Sequence changes in a minibinder against SecB

The target was the preprotein translocase subunit SecB from Eubacteriales.

Target sequence: MSEQNQSVLSFSHIVFDELSFKRLGFRQPDEQEIKTTIGCTVRSFAANQYGVTLTVQANKPSEYDASVQLTGYCEINDDFPQRDLILRENAAAILYPYARSALSLLTAQPETTPIVLPVVNIHDLAKNAASDNSSVS

Starting binder sequence: REVLYELDPGITVTNKGKASIFVELILPIQEDGEDEVKVIQVGREEKEVDKDGSEIDKIADRFMAKAEKIINQ

Computed backbone of the complex, before any changes:
């Protein structure tokens, strides 16, 4: 049994705050820019008590706006160094799969360009966006 | 209920390979006996994403480390 795999974070509960999709129009050309914003708000309530809210917003102009927001509450040992970096990396990694699944479901509709976020963390999202930038032959 | 600080890291990416990395810190202020907040933009940087995303990680880590210094002052 590996204790090294135990997370520094343990969320007491996770809830979706918002699941929204607003259709603006029918499917637009694939060349049109899609903007995806991921934000991870960390609120400190006490020395070792935190609320982490992950927000994912996607916009394809003239086609849709989609938004997912969820919040988890957790504690971290006060003696742990670099707590805020650990919160950002570990909390986002725990919450991200929930947001990924929800956003994919919200955009998987007729006449809509679906968005499927990568399985991995936020920086891999940016890397995958660059890969999608490959030129046509 | 009573927030000691709020830390807002985020990233915006496009399907054209651009990213905007940002961190904002919100602190309560007790100068006038009123419940007010100070908003600090710790950093904001746009970058064309390289293949492995390592430059994005370095930018994010730099901003987060700066925010931690401010929080722990």
């Amino acid at each position: 049994m590996s204790e090294q795999n135990q997370s520094v974070l343990s969320f007491s509960h996770i809830v979706f705050d918002e699941l929204s999709f607003k259709r603006l129009g029918f499917r637009q050309p694939d060349e049109q820019e899609i903007k995806t914003t991921i934000g991870c708000t960390v609120r400190s309530f006490a020395a070792n008590q935190y609320g982490v809210t992950l927000t994912v917003q996607a916009n394809k102009p003239s086609e849709y706006d989609a938004s997912v927001q969820l919040t988890g509450y957790c504690e971290i040992n006060d003696d742990f160094p670099q707590r805020d970096l650990i919160l950002r990396e570990n909390a986002a990694a725990i919450l991200y799969p929930y947001a990924r699944s929800a956003l994919s479901l919200l955009t998987a509709q007729p006449e809509t360009t679906p968005i499927v976020l990568p399985v991995v963390n936020i920086h891999d999202l940016a890397k995958n966006a660059a890969s999608d930038n490959s030129s046509v032959s | 209920r009573e927030v000691l600080y709020e830390l807002d890291p985020g990233i915006t990416v496009t399907n054209k390979g651009k990213a905007s990395i940002f961190v904002e810190l919100i602190l309560p202020i007790q100068e006038d006996g009123e419940d007010e907040v100070k908003v600090i933009q710790v950093g904001r940087e746009e970058k064309e994403v390289d293949k492995d995303g390592s430059e994005i990680d370095k930018i994010a880590d730099r901003f987060m480390a700066k925010a931690e210094k401010i929080i722990n002052q």

All structures and outcomes described here were computed, not measured, with the effect of each change inferred from a predicted complex.

1. The variant E2H/N15Y ranked lower than the starting design, which remained the template. Binder E2 had only grazed target S44 and F45, whereas N15, in the loop after the binder's first strand, had hydrogen-bonded to the backbone of target I34. The variant could not be placed reliably on the target, so its contacts could not say which change was responsible.

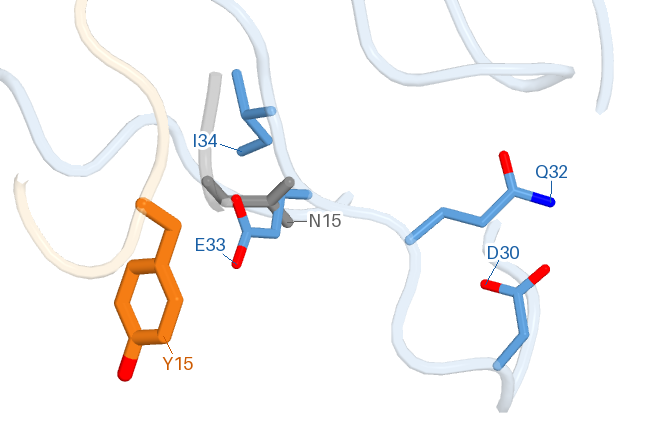
N15Y near target D30, Q32, E33 and I34, with the old side chain in gray, the new one in orange and target residues in blue. Throughout, dashed lines are the polar contacts of just the one model drawn; only those that persist from model to model count as bonds in the text.

2. With P9M/G10F, predicted affinity increased sharply, and this variant became the template. Both positions lay in the first strand, which paired with a target strand. Binder M9 kept the backbone hydrogen bond to target C40, while its side chain rested against R88 instead of C40. F10 covered target G39, which the glycine had hardly reached. Proline and glycine are both poor strand formers, and an aromatic ring can fill the space over a neighboring glycine, so either change or both may have helped.

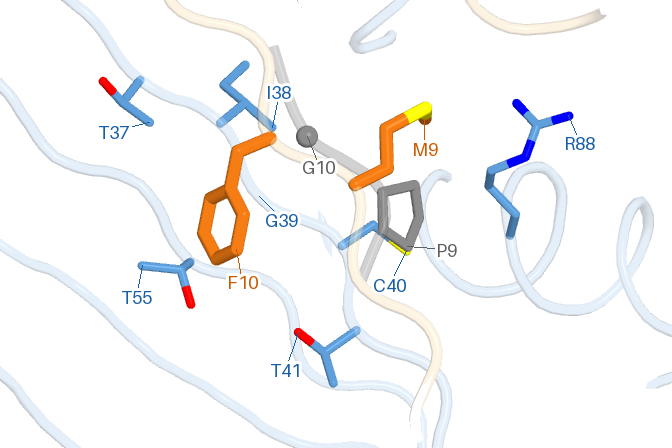
P9M/G10F beside target T37 through T41, T55 and R88.

3. K51Q left predicted binding about the same and was not kept. In this binder loop, lysine had brushed target K127, A130 and S131, and glutamine still brushed the first two. Elsewhere, the salt bridge from binder E6 to target R43 disappeared. Position 51 seemed too peripheral for its charge to matter much.

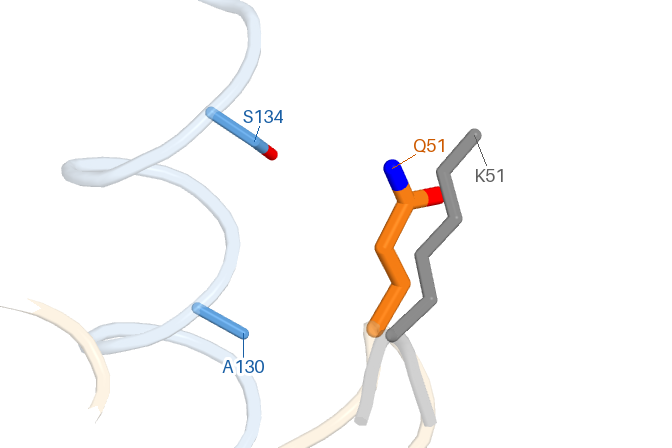
K51Q with target A130 and S134.

4. G17V was predicted to weaken binding greatly and was dropped. Neither residue, in the binder's second strand, held a steady contact with the target. Yet the binder shifted: its V13 lost target A129, and its N15 lost both a hydrogen bond to the target Q32 backbone and its packing with I34. Glycine may have allowed a backbone shape that positioned the preceding loop and that branched valine could not easily adopt.

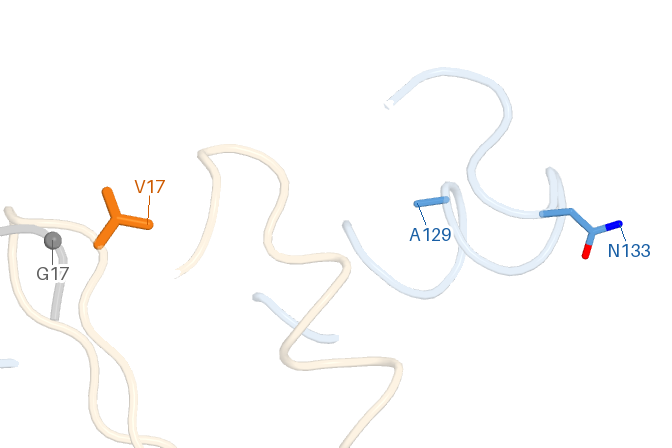
G17V with target A129 and N133.

5. N15Y, now on its own, made the modelled interface deteriorate badly, and the template stood. The binder's asparagine had hydrogen-bonded to the backbones of target Q32 and I34 and nestled against E33 and I34. Tyrosine kept only a glancing contact with I34, and even the main-chain pairing there was gone. A short amide probably suited the exposed backbone of this target loop far better than a bulky ring.

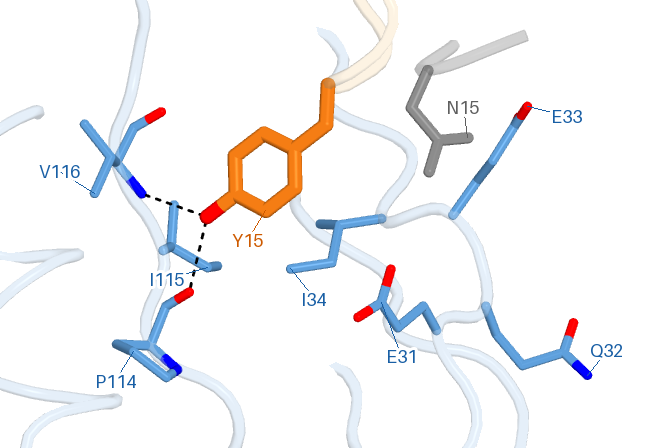
N15Y with target E31 through I34 and P114 through V116.

6. E2L/D35E ranked higher and was carried forward as the template. Binder L2, near the beginning of the first strand, skimmed target S44 and F45 just as the glutamate had. Loop position 35 had no lasting target contact with either acid. The contacts did not explain the gain, and neither change was tested alone.

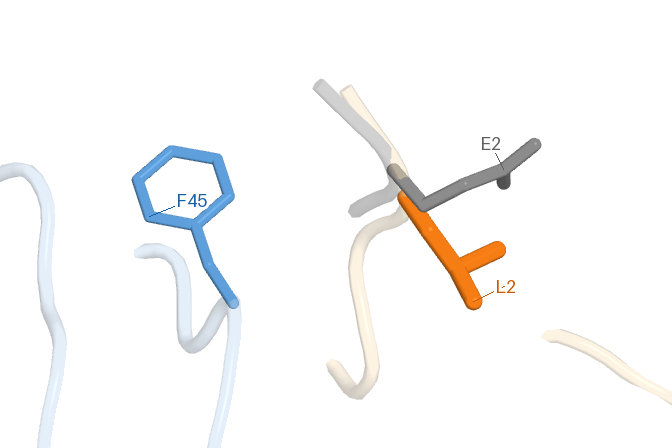
E2L beside target F45.

7. Predicted affinity decreased with Y5M/F10L, which was set aside. Binder M5 preserved the tyrosine's backbone hydrogen bond and packing with target S44, but L10 lay against target T37 rather than G39. Binder T12 and T14 gained contact with target K35, while binder E68 left target D84. Losing the ring over G39 was a plausible cost, although both changes removed an aromatic side chain.

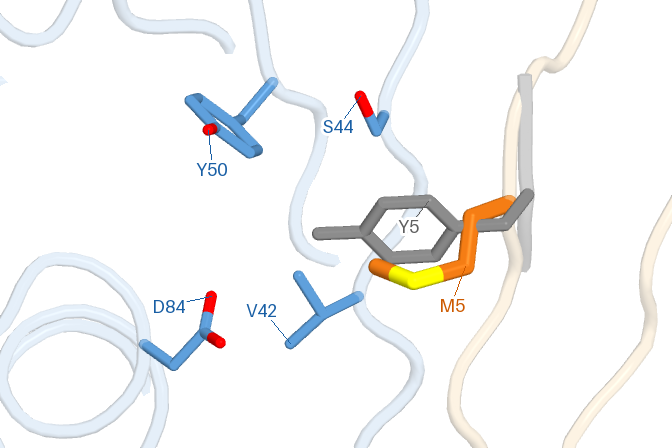
Y5M with target V42, S44, Y50 and D84.

8. E6Y ranked far lower than the template and was discarded. In the first strand, tyrosine lay against target T41 and R43, as the glutamate had, so the contacts alone did not account for the drop. Binder E6 had formed a salt bridge with R43 in earlier models, though not in this template's, and an acid may simply have been the better neighbor for that arginine.

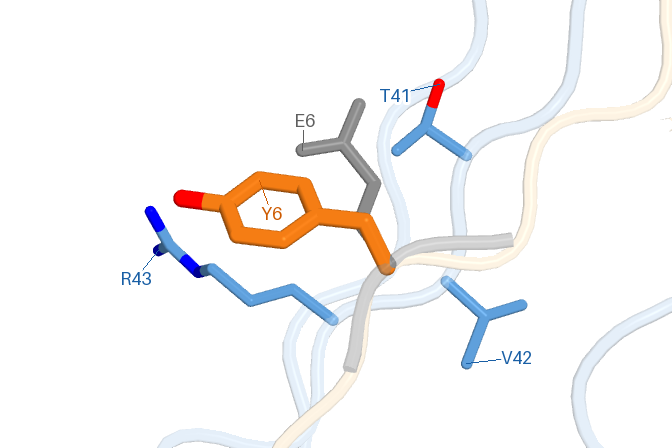
E6Y beside target T41, V42 and R43.

9. E6R was predicted to weaken binding and was not adopted. Arginine also touched target T41 and R43, and binder T12 and T14 picked up target K35. Two replacements had now fared worse than glutamate, consistent with a preference for negative charge. Repulsion from R43 could not be the whole story, however, since neutral tyrosine had cost more.

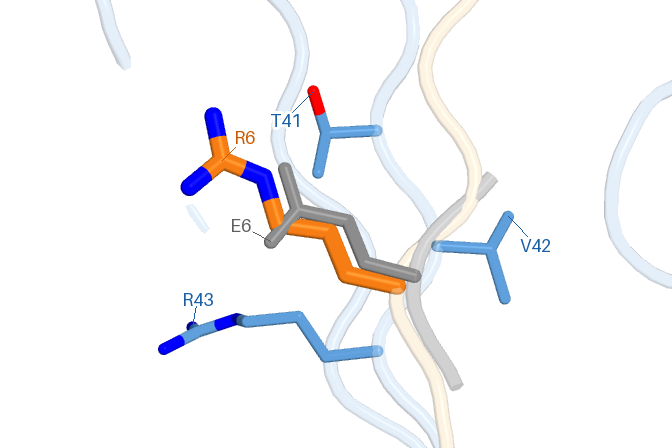
E6R beside target T41, V42 and R43.

10. The modelled interface improved with P28S, giving a new template. Position 28, in the binder's second strand, had no stable target contact before or after. The differences appeared elsewhere: binder Y5 gained packing with target V42 and Y50 and another hydrogen bond with S44. Binder M64 left target R88, and binder E68 moved away from the like-charged target D84. Removing a proline from the strand may have let the binder settle into a better fit.

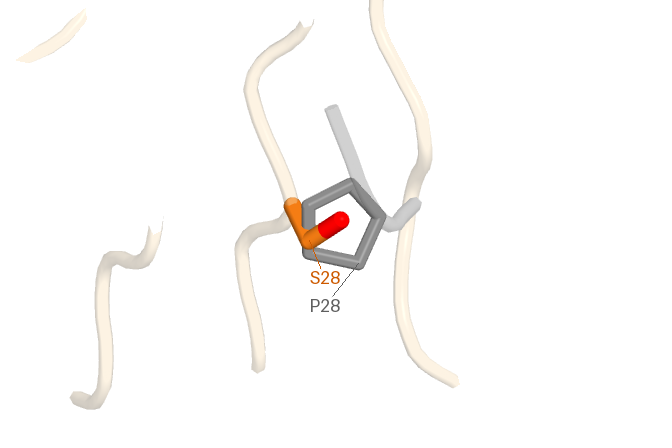
P28S, with no target residue close enough to be drawn.

11. Y5F/M9W caused a large decrease in predicted affinity, so the template was unchanged. Binder F5 retained the tyrosine's contacts and added target R83. W9 kept its backbone bond to target C40 but lay against C40 and I122 instead of R88. Binder F10 lost target T55, while binder D8, A60 and M64 gained contacts. More contacts did not mean a better rank: tryptophan may have crowded the site, or the tyrosine hydroxyl may have mattered.

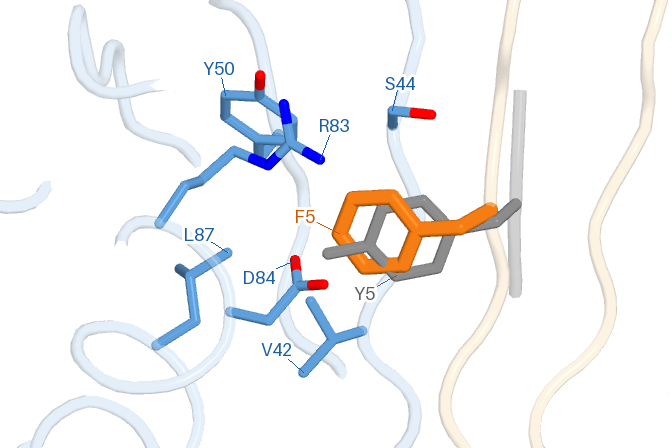
Y5F among target V42, S44, Y50, R83, D84 and L87.

12. Y5T/M9S also ranked much lower and was left behind. Binder T5 merely grazed target R43 and S44, giving up the tyrosine's hydrogen bonds and its packing with V42, S44 and Y50. S9 kept the main-chain pairing with target C40 and added a hydrogen bond to that backbone, but did not reach R88. Binder L4 and F10 also lost target S44 and T55, respectively. These small polar side chains probably left too much surface uncovered, though their separate costs were unknown.

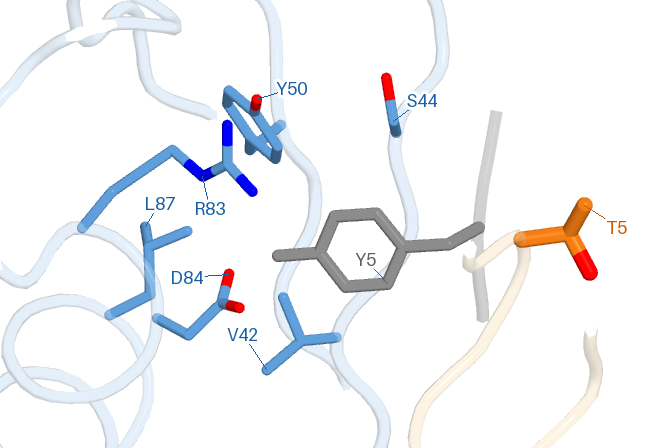
Y5T among target V42, S44, Y50, R83, D84 and L87.

13. L7I made little difference to predicted affinity and was not retained. Both residues held the first strand's backbone hydrogen bond to target V42. Leucine had leaned on target R88, whereas isoleucine leaned on V42 itself. One hydrophobic contact apparently substituted for the other.

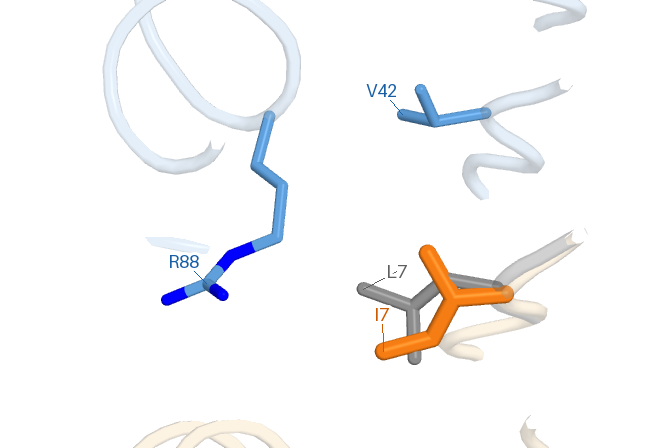
L7I with target V42 and R88.

14. F10Y ranked about level with the template, so phenylalanine stayed. The binder's tyrosine still covered target G39 and T55 and also reached T37. This suggested that the shared aromatic ring did the useful work, with the hydroxyl tolerated but offering no clear advantage.

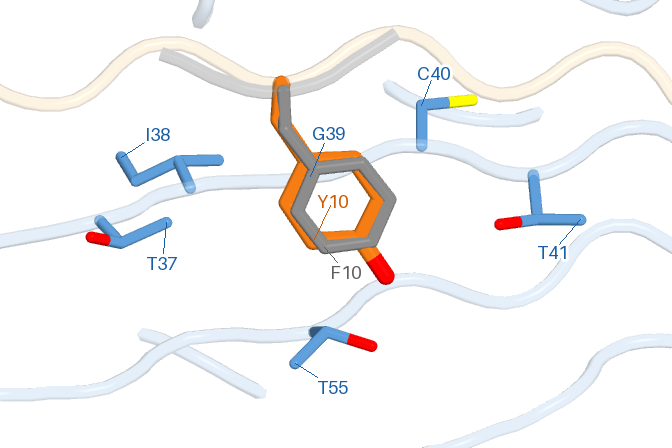
F10Y over target T37 through T41 and T55.

15. With L4I/F10I, the modelled interface deteriorated, and neither change was kept. Binder L4 had rested firmly on target S44 and F45, which isoleucine only skimmed. I10 still touched target G39 but lost T55, while binder A60 gained target R88. Branching close to the backbone may have shortened the reach at both strand positions. Both aliphatic replacements of F10 had now accompanied a decline, although neither was tested alone.

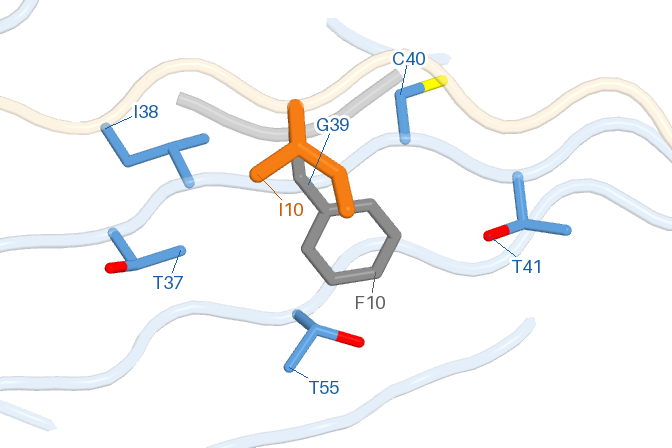
F10I over target T37 through T41 and T55.

16. M9V/K18Y was predicted to weaken binding, and the template held. Binder V9 maintained the backbone bond to target C40 but lost methionine's contact with R88. In the second strand, binder K18 had lightly touched target E33, and tyrosine made no steady contact. Like tryptophan and serine, valine missed R88, hinting that a long, flexible side chain suited position 9. Losing a positive charge near E33 could also have contributed.

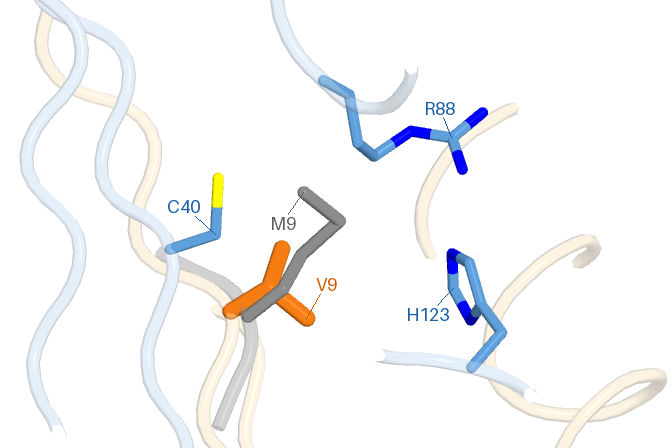
M9V with target C40, R88 and H123.

17. D52L/I56V left the ranking essentially unchanged and was not carried forward. Leucine at binder loop position 52 gained a contact with target K127 that the aspartate had lacked. Position 56, in the binder's helix, had no persistent target contact with either residue. The added contact at the edge of the interface brought no evident net benefit.

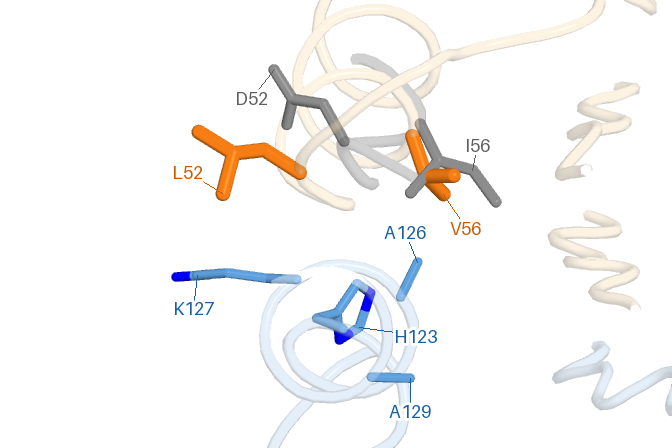
D52L/I56V near target H123, A126, K127 and A129.

18. Predicted affinity fell steeply with I11N, which was dropped. This first-strand residue kept its backbone hydrogen bond to target I38 but lost its hydrophobic contact with I122 on a target helix. Binder F10 and T12 also lost target T55 and K35, respectively, although binder M64 regained target R88. A polar amide was probably a poor match between two isoleucines, and backbone pairing alone did not compensate.

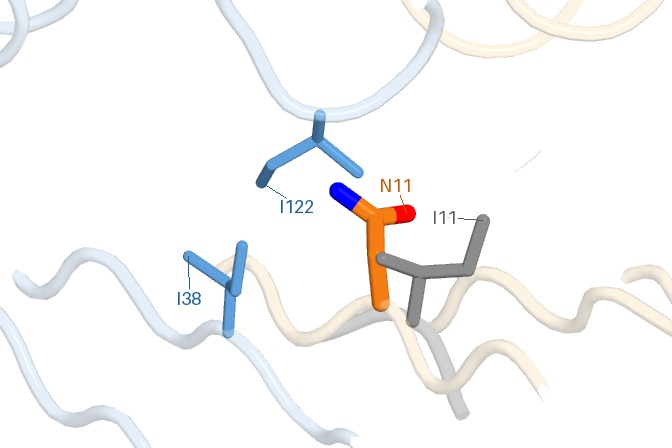
I11N with target I38 and I122.

19. V13H/A60E ranked lower, leaving the template in place. Binder H13 kept valine's backbone bond to target T36 and added packing with that residue. In the binder's helix, E60 formed a salt bridge with target R88, which alanine had scarcely reached. Binder Y5 also gained a hydrogen bond to target D84. These seemingly favorable contacts did not explain the decline. Histidine may have suited the strand less well than valine, but the two changes were not separated.

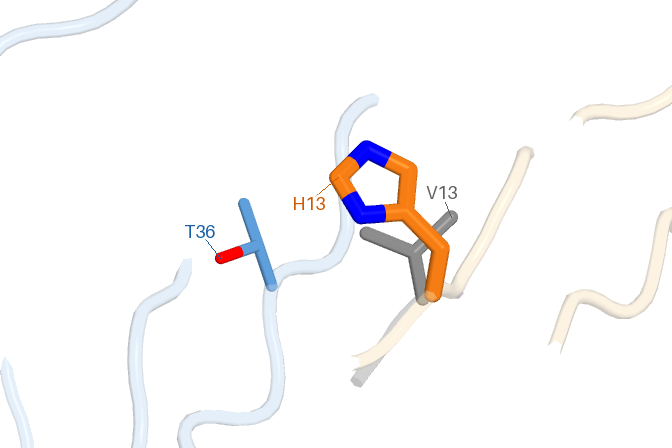
V13H beside target T36.

The best design overall was the template from variant 10, which carried E2L/P9M/G10F/P28S/D35E. It ranked far higher than the starting design, and its interface was predicted with confidence.

Final binder sequence: RLVLYELDMFITVTNKGKASIFVELILSIQEDGEEEVKVIQVGREEKEVDKDGSEIDKIADRFMAKAEKIINQ

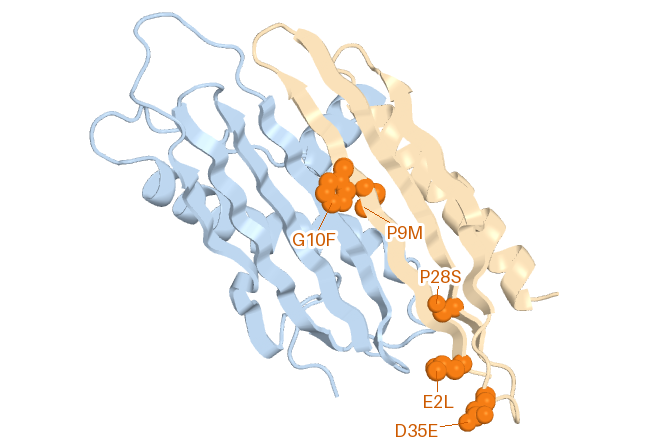
The final complex, with the target in pale blue, the binder in pale orange and the side chains that differ from the start as orange spheres.

For this target, the predictions favored a binder strand paired along the target's own, with binder Y5, L7, M9, I11, V13 and N15 making backbone hydrogen bonds to target S44, V42, C40, I38, T36 and I34, respectively. The clearest side-chain preferences, each tested alone, were for hydrophobic I11 against target I122, the small amide of N15 against the target loop backbone, acidic E6 beside target R43, and glycine at binder position 17. Binder position 7 accepted leucine or isoleucine, and position 10 accepted phenylalanine or tyrosine over target G39 and T55. Paired changes suggested, less firmly, keeping binder L4 against target F45, Y5 against target V42 and Y50, and flexible M9 against target R88, which also formed a salt bridge with binder D61.

The predictions argued against a polar residue at binder position 11, a bulky ring at 15, valine at 17, and tyrosine or arginine at 6. They also favored removing strand prolines, directly at position 28 and as part of a pair at position 9. Extra contacts or salt bridges did not by themselves ensure stronger predicted binding.